# Substitutions in an antibody Fv modelled against a PTS subunit IIA

The target was subunit IIA of a lactose/cellobiose transporter from Bacillota, part of the phosphotransferase system (PTS) for sugar uptake.

Target sequence: MKSMEDNELVPVAMQIILHAGDARVKADEALEFAKNADFNSAYASLADSKADIIQAHQSQTKVIQDETRGVTHEPNLLFTHAQDTLMTIASEIRFARRLVELYELILQNGEENK

Starting Fv: VH: QVQLVQSGAEVKKPGSSVKVSCKASGYTFTSQAIHWVRQAPGQGLEWIGYIRPKSGYTEYNQKFKDKATITADESTNTAYMELSSLRSEDTAVYYCARLFLALDYWGQGTLVTVSS VL: DIQMTQSPSTLSASVGDRVTITCSASSSVRSIHWYQQKPGKAPKLLIYTSSKLQSGVPARFSGSGSGTEFTLTISSLQPDDFATYYCHQDYGSPNTFGQGTKVEVK

Folding the sequences together gives this model.
Amino acid sequence: MKSMEDNELVPVAMQIILHAGDARVKADEALEFAKNADFNSAYASLADSKADIIQAHQSQTKVIQDETRGVTHEPNLLFTHAQDTLMTIASEIRFARRLVELYELILQNGEENK
Amino acid sequence: QVQLVQSGAEVKKPGSSVKVSCKASGYTFTSQAIHWVRQAPGQGLEWIGYIRPKSGYTEYNQKFKDKATITADESTNTAYMELSSLRSEDTAVYYCARLFLALDYWGQGTLVTVSS
Amino acid sequence: DIQMTQSPSTLSASVGDRVTITCSASSSVRSIHWYQQKPGKAPKLLIYTSSKLQSGVPARFSGSGSGTEFTLTISSLQPDDFATYYCHQDYGSPNTFGQGTKVEVK
Repeated sequence: MKSMEDNELVPVAMQIILHAGDARVKADEALEFAKNADFNSAYASLADSKADIIQAHQSQTKVIQDETRGVTHEPNLLFTHAQDTLMTIASEIRFARRLVELYELILQNGEENK
Repeated sequence: QVQLVQSGAEVKKPGSSVKVSCKASGYTFTSQAIHWVRQAPGQGLEWIGYIRPKSGYTEYNQKFKDKATITADESTNTAYMELSSLRSEDTAVYYCARLFLALDYWGQGTLVTVSS
Repeated sequence: DIQMTQSPSTLSASVGDRVTITCSASSSVRSIHWYQQKPGKAPKLLIYTSSKLQSGVPARFSGSGSGTEFTLTISSLQPDDFATYYCHQDYGSPNTFGQGTKVEVK
């Protein structure tokens, strides 16, 4: 008999949340670099952010692969929250890249007009 | 106006150290990284590393990791680069430069000469 | 390390000539920057982000290119343009410069 603390999805959910959280921090750093006209650091931080999202997805993929081999997992609210968190943060990171690109256009055009 | 003013030329003996200063004015010092670049006599430009003055974060070219130490003092708007265990091949002009899209403003350079 | 190779290393030209300097990166970079240096002086930024002209730089200077191949062009060389030119990538760490192109009087 398994309790919430013994659920096999809890460690996976925590890894998803940790990697997604790390990705969000790096996207925020990228925006700060963009504000300061350091675009190579900005894009490097975005790439690192994307790598964290990939790691979070890999944890989720492990669960899916278990089910294709006939290993099933009990529904778990923490795991559902982790998946929602991952999808939300992945969307934030895609949008953060658009904002960095916008900062780049704005700052380059501002310097030309000086 | 943005300006980077470096300390004067130095003549040093092998094995000693030197600390070059780079005083910034005309912009918010903590907003922009300061890069260090060297040029040996008759040679091209070689990147050493940079500092982000706000955080103190540094990044170094691996070639210079054990040679150079880059610091900044927010209270005086000054970046520093210390070169240790000087050798004759460290003889060069050393430049500081500000990063804004590119290295848009440079110091005048500091000649460090290492000879017996 | 991303190596930057300039061509030519030395270029003899006359006032009024169209001058073209190329810079090749050993792997793709987002952009590069161009600097001018005269003897005994610090480098001066000419072109940033491959094609954008720095404030105060004459319009006869232009930059182009993407990926691994980049070009600096001086449409009509002036006496003030005899100098050494460097390309620079800051996409990869370490930052690297081309070896320089000296433009000298023919």

The site covered two helical stretches of the target, E32 to A47 and E104 to E111, the first interrupted by a short loop at A37 and D38. Numbering is sequential along each chain. Binder residues are marked heavy or light, and all others belong to the target.

Nothing was measured in a laboratory: the structures were predicted, and each effect was judged by a computed interface score. Each variant was compared with the working design, the best found up to then.

## 1. Heavy L99N

Heavy L99N was predicted to diminish binding sharply. In CDR-H3, the leucine had rested against D38, whereas asparagine left no reliable model of the complex. Despite the charge on D38, a nonpolar neighbour seemed to suit it.

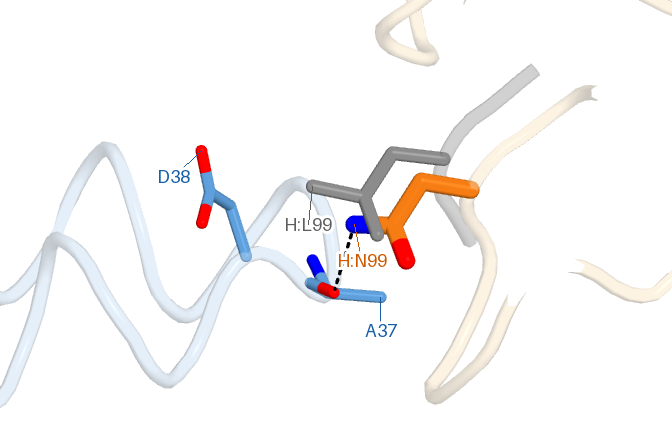
Heavy L99N near A37 and D38, with the old side chain gray, the new one orange and target residues blue. Dashes in these pictures mark polar contacts in a single prediction; some don't hold up in repeat predictions, and the text doesn't count them.

## 2. Light R30F

Predicted binding was far weaker with light R30F. The CDR-L1 arginine had lain against Y43, and without it the Fv could not be placed confidently. An aromatic ring was apparently no substitute for a long, positively charged side chain.

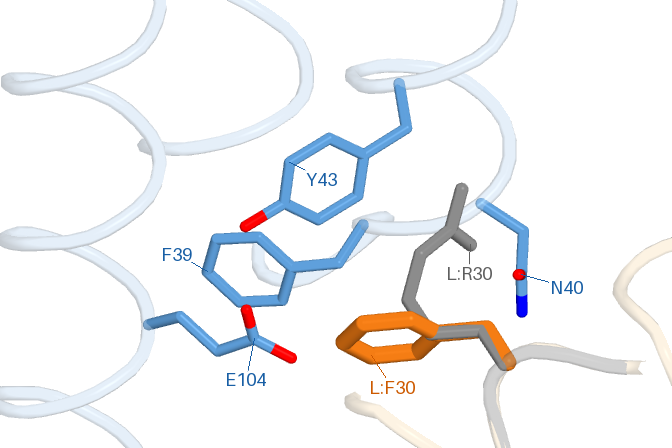
Light R30F, laid onto the earlier pose, near F39, N40, Y43 and E104.

## 3. Heavy L101N

Heavy L101N was greatly inferior by the score. This CDR-H3 leucine had formed a backbone-to-backbone hydrogen bond with A37 and packed against A37, F39, Q108 and E111. Asparagine gave no dependable pose, plausibly because a polar amide covers the nonpolar F39 poorly.

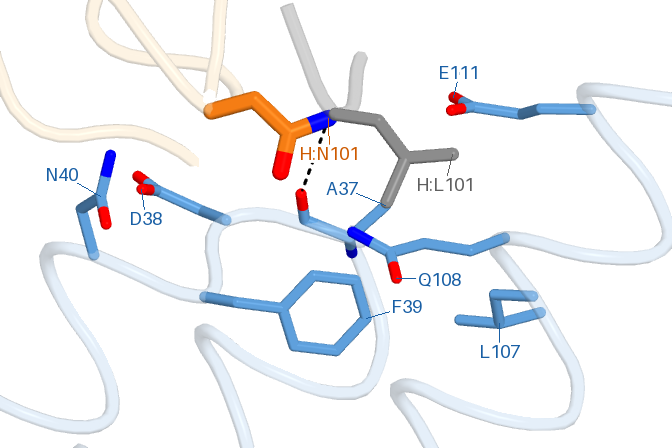
Heavy L101N among A37, F39, L107, Q108 and E111.

## 4. Heavy L99F

With heavy L99F, predicted affinity fell, though less than with asparagine. The leucine's contact with D38 again gave way to an uncertain pose. Hydrophobicity alone seemed insufficient, so size or shape probably mattered too.

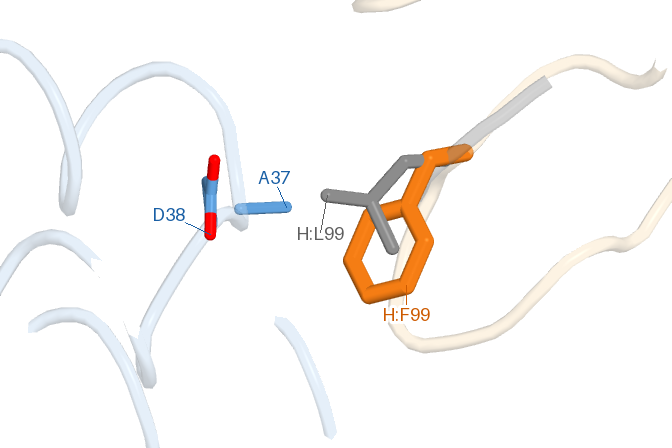
Heavy L99F beside A37 and D38.

## 5. Heavy Q32L

Heavy Q32L was predicted to boost binding and entered the working design. In CDR-H1, glutamine had only grazed N36; leucine brushed both N36 and A37, while heavy L101 lost its packing on A37. A nonpolar side chain may suit the alanine, but such faint contacts hardly explained the gain.

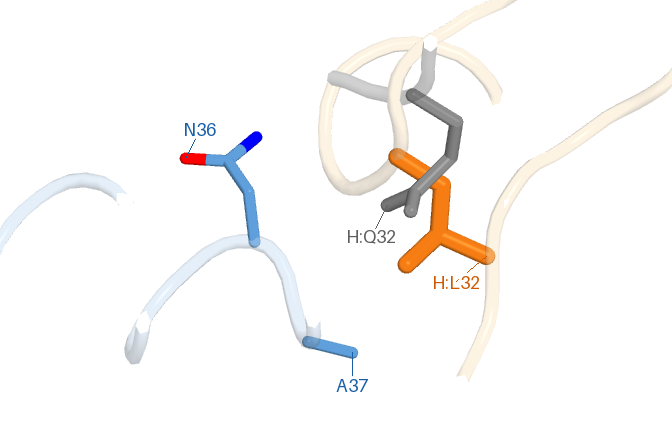
Heavy Q32L next to N36 and A37.

## 6. Heavy L101G

Predicted affinity dropped steeply with heavy L101G. Leucine had supplied packing on F39 and Q108 as well as the backbone bond to A37, and glycine yielded no trustworthy complex. Glycine can still form that bond in principle, so the lost bulk or a floppier loop was the likelier cause.

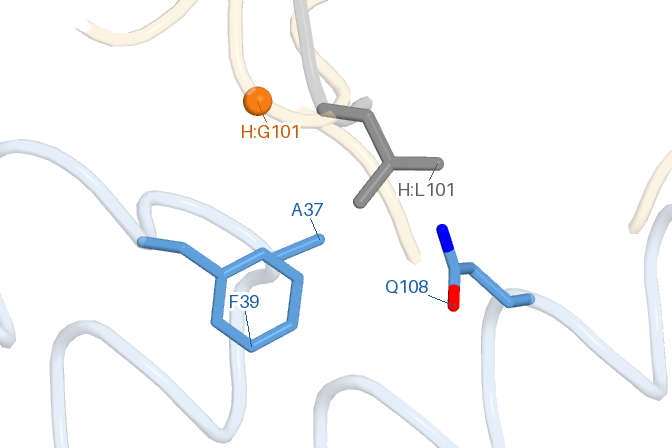
Heavy L101G with A37, F39 and Q108.

## 7. Light R30W

Light R30W was predicted to be damaging. In the working design, the arginine now hydrogen-bonded to N40 and formed a salt bridge with E104, besides lying on Y43. Tryptophan, which has no charge to offer E104, held no steady contact, and the Fv adopted a different pose.

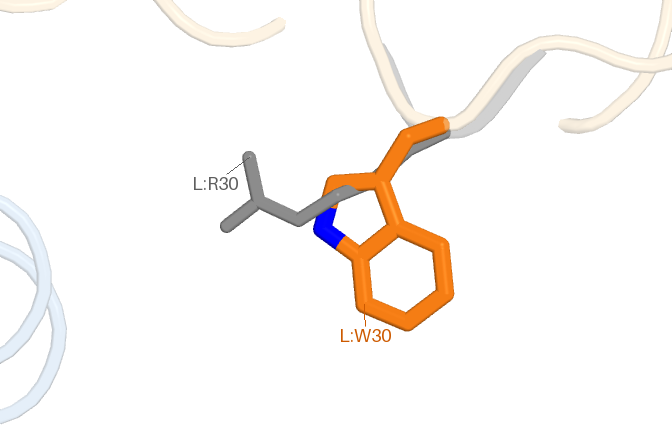
Light R30W, with the old binder laid onto the new pose and no target residue close enough to draw.

## 8. Heavy F100W

Heavy F100W made predicted binding much weaker. The CDR-H3 phenylalanine had sat against A37 and E111, but with tryptophan the placement became unreliable. The broader double ring may not have fitted between them.

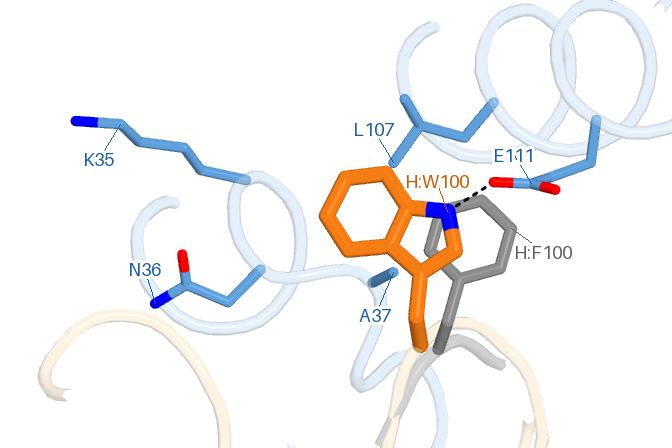
Heavy F100W near K35, N36, A37, L107 and E111.

## 9. Light R30G

By the score, light R30G was far inferior. Glycine removed the side chain that had reached N40, Y43 and E104, and no convincing pose emerged. Since both aromatic replacements had also lost ground, arginine's combination of reach and charge appeared important.

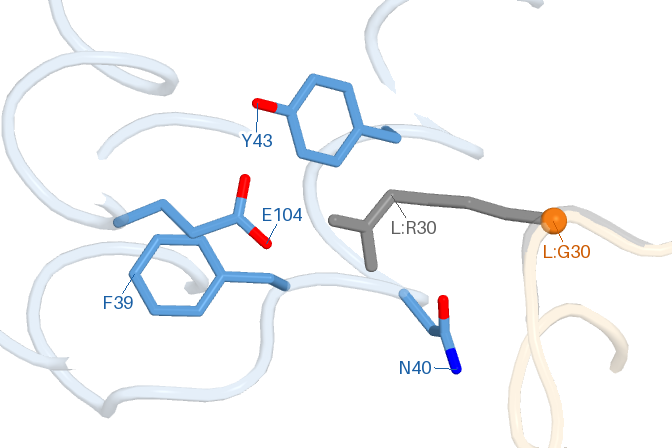
Light R30G, laid onto the earlier pose, near F39, N40, Y43 and E104.

## 10. Heavy F100R

Heavy F100R was predicted to be tolerated, without displacing the working design. Arginine kept the packing on A37, added L107 and turned the E111 contact into a salt bridge; heavy R52 also gained contact with F33. A flexible chain may fit where tryptophan did not, with the cost of desolvating its charge offsetting the new bridge.

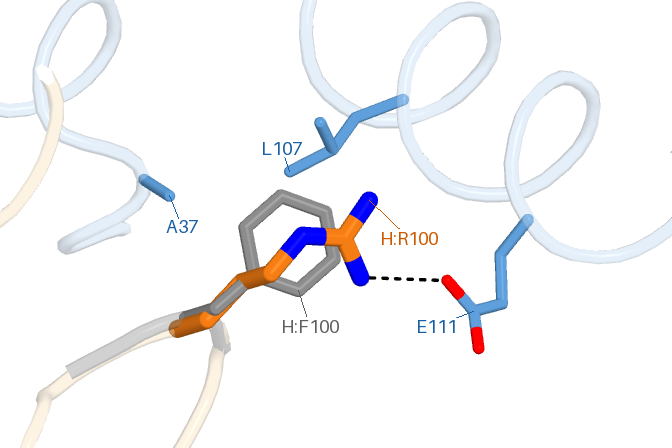
Heavy F100R with A37, L107 and E111.

## 11. Heavy A33T

Predicted affinity rose with heavy A33T, which was carried forward. The CDR-H1 alanine had made no steady contact, whereas threonine packed against N36. Heavy R52 also gained a hydrogen bond to N36, although heavy L101 lost its packing on Q108. The modest extra bulk probably helped enclose the asparagine.

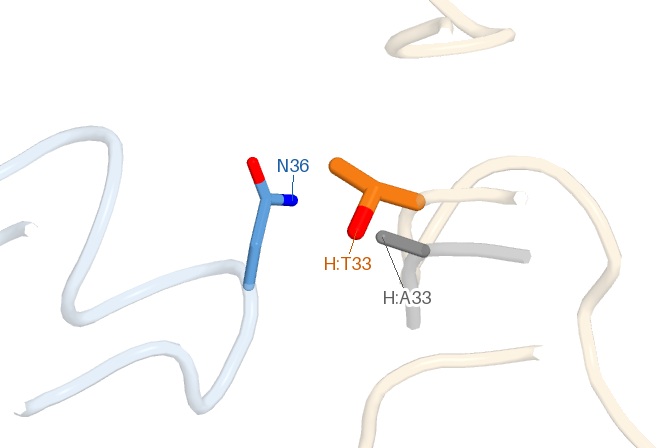
Heavy A33T beside N36.

## 12. Light N95H

Light N95H left predicted binding about the same and was not kept. The CDR-L3 asparagine had no persistent target contact, and histidine merely skimmed S41, presumably too lightly to matter.

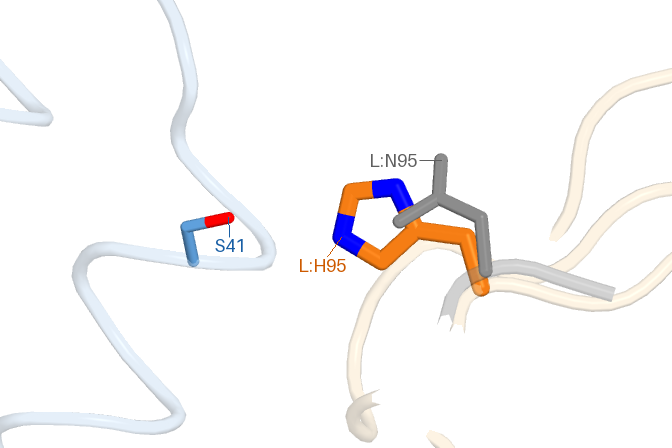
Light N95H near S41.

## 13. Light S50T

Light S50T was neutral by the score and was set aside. Neither side chain at this CDR-L2 position engaged the target consistently, so the added methyl group apparently had nothing to cover.

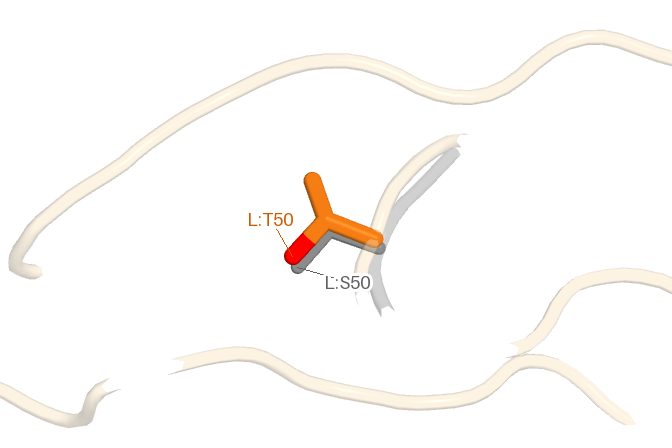
Light S50T, with no target residue close enough to draw.

## 14. Light Y91H

Light Y91H was predicted to be severely damaging. The CDR-L3 tyrosine had spread across N40, Y43 and A44, while histidine only just reached N40. Light S31 also lost its backbone hydrogen bond to N40, and new packing by heavy R52 on F33 and heavy L101 on Q108 did not compensate. The smaller, more polar ring probably covered this helix face too poorly.

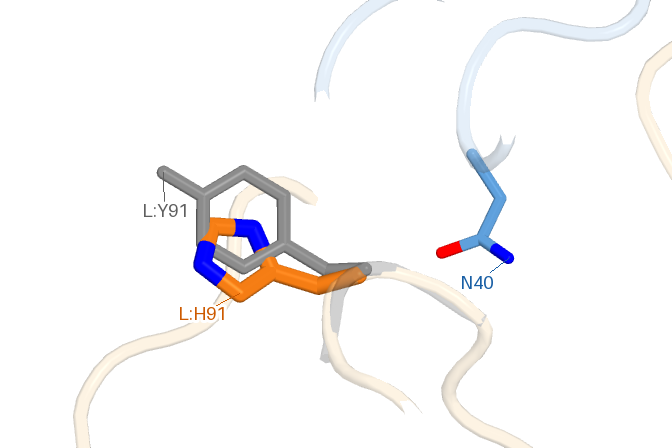
Light Y91H near N40, with the old binder laid onto the new pose.

## 15. Light S31G

Predicted affinity barely moved with light S31G, and serine stayed. This CDR-L1 residue had hydrogen-bonded to N40 through both backbone and side chain. Glycine retained the backbone bond, suggesting that the hydroxyl was dispensable.

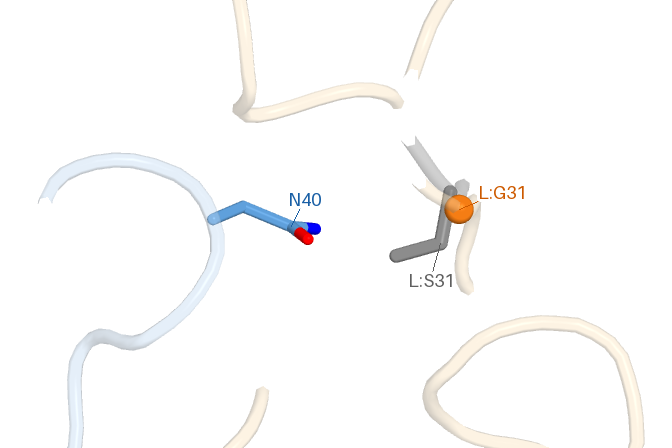
Light S31G beside N40.

## 16. Heavy L101F

Predicted binding was stronger with heavy L101F, and the working design took it up. Phenylalanine preserved the leucine's backbone bond to A37 and its packing on F39 and L107, and also reached Q108. Light Y48 gained a hydrogen bond to Q108, while light K52 lost a salt bridge with E112. Taken with the asparagine and glycine variants, this suggested a hydrophobic patch that rewarded fuller coverage.

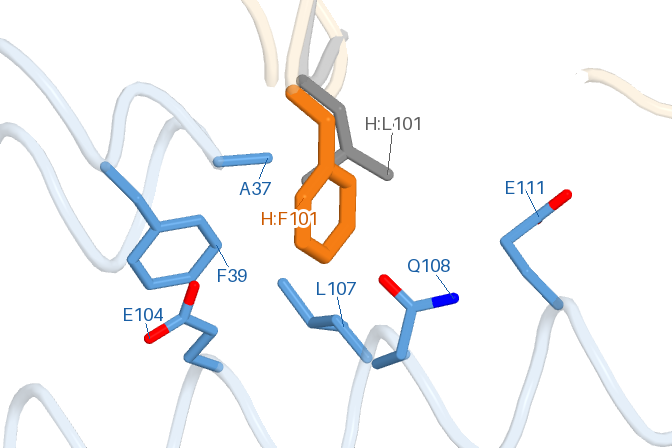
Heavy L101F among A37, F39, E104, L107, Q108 and E111.

## 17. Heavy Y50P

Heavy Y50P had little effect on predicted binding and was not adopted. The CDR-H2 tyrosine's marginal contact with F33 disappeared, heavy S31 lost a backbone hydrogen bond to N36, and heavy F101 gained packing on E104. The tyrosine seemed to contribute little at the interface.

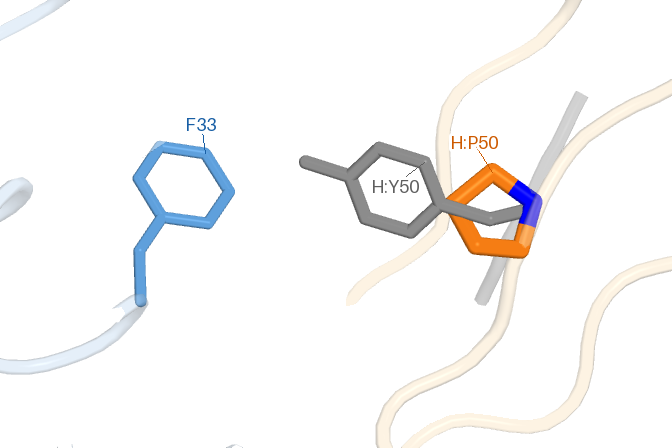
Heavy Y50P near F33.

## 18. Light D90H

Light D90H was roughly level by the score, so the working design stood. The CDR-L3 aspartate had packed on and hydrogen-bonded to N40, but lay near the like-charged D38. Histidine kept the N40 contacts and added a hydrogen bond to D38 and a backbone one to S41. Light S31 lost its backbone bond to N40, which may have cancelled the benefit.

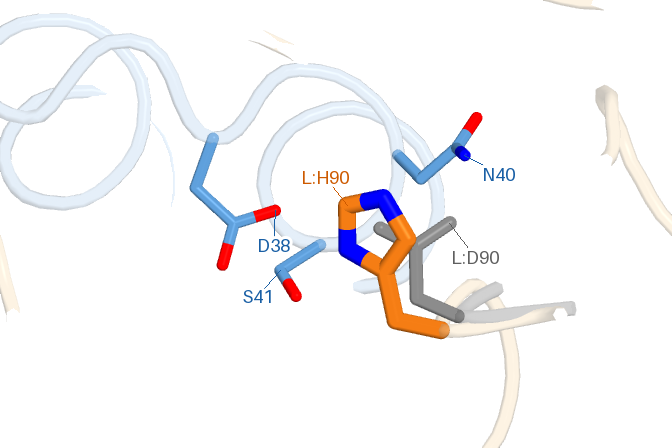
Light D90H with D38, N40 and S41.

## The final design and what the target wants

The best design combined heavy Q32L, A33T and L101F. Its predicted binding was far stronger than that of the starting Fv, and its interface was modelled with confidence.

Final Fv: VH: QVQLVQSGAEVKKPGSSVKVSCKASGYTFTSLTIHWVRQAPGQGLEWIGYIRPKSGYTEYNQKFKDKATITADESTNTAYMELSSLRSEDTAVYYCARLFFALDYWGQGTLVTVSS VL: DIQMTQSPSTLSASVGDRVTITCSASSSVRSIHWYQQKPGKAPKLLIYTSSKLQSGVPARFSGSGSGTEFTLTISSLQPDDFATYYCHQDYGSPNTFGQGTKVEVK

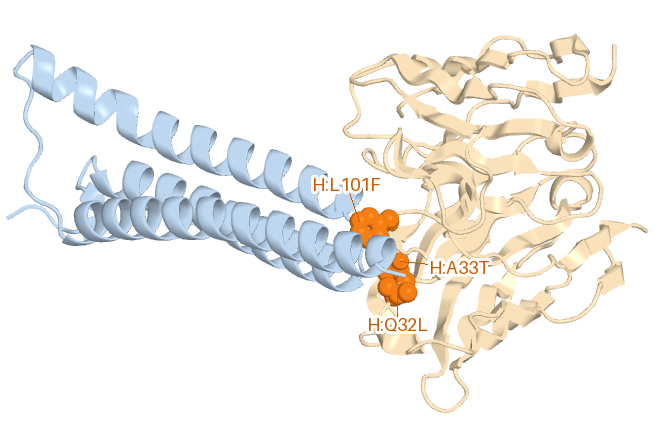
The final complex, with the target pale blue, the binder pale orange and the side chains that differ from the start as orange spheres.

On the heavy chain, the predictions favored a large hydrophobic residue at 101, with phenylalanine covering F39, L107 and Q108 while its backbone bonded to A37. They favored leucine at 99 against D38, and either phenylalanine or arginine at 100, between A37 and E111. Leucine at 32 and threonine at 33 packed around N36, which was also hydrogen-bonded by heavy R52 and the backbone of heavy S31.

On the light chain, the predictions favored arginine at 30, spanning N40, Y43 and E104, and tyrosine at 91, covering N40, Y43 and A44. Light 31 and 90 tolerated replacements that still hydrogen-bonded to N40, and the changes at light 50, light 95 and heavy 50 made little difference.

The predictions argued against asparagine or glycine at heavy 101, asparagine or phenylalanine at heavy 99, tryptophan at heavy 100, histidine at light 91, and aromatic rings or glycine at light 30. Overall, they favored closely fitted nonpolar packing around the A37 loop and F39, flanked by hydrogen bonds to N36 and N40.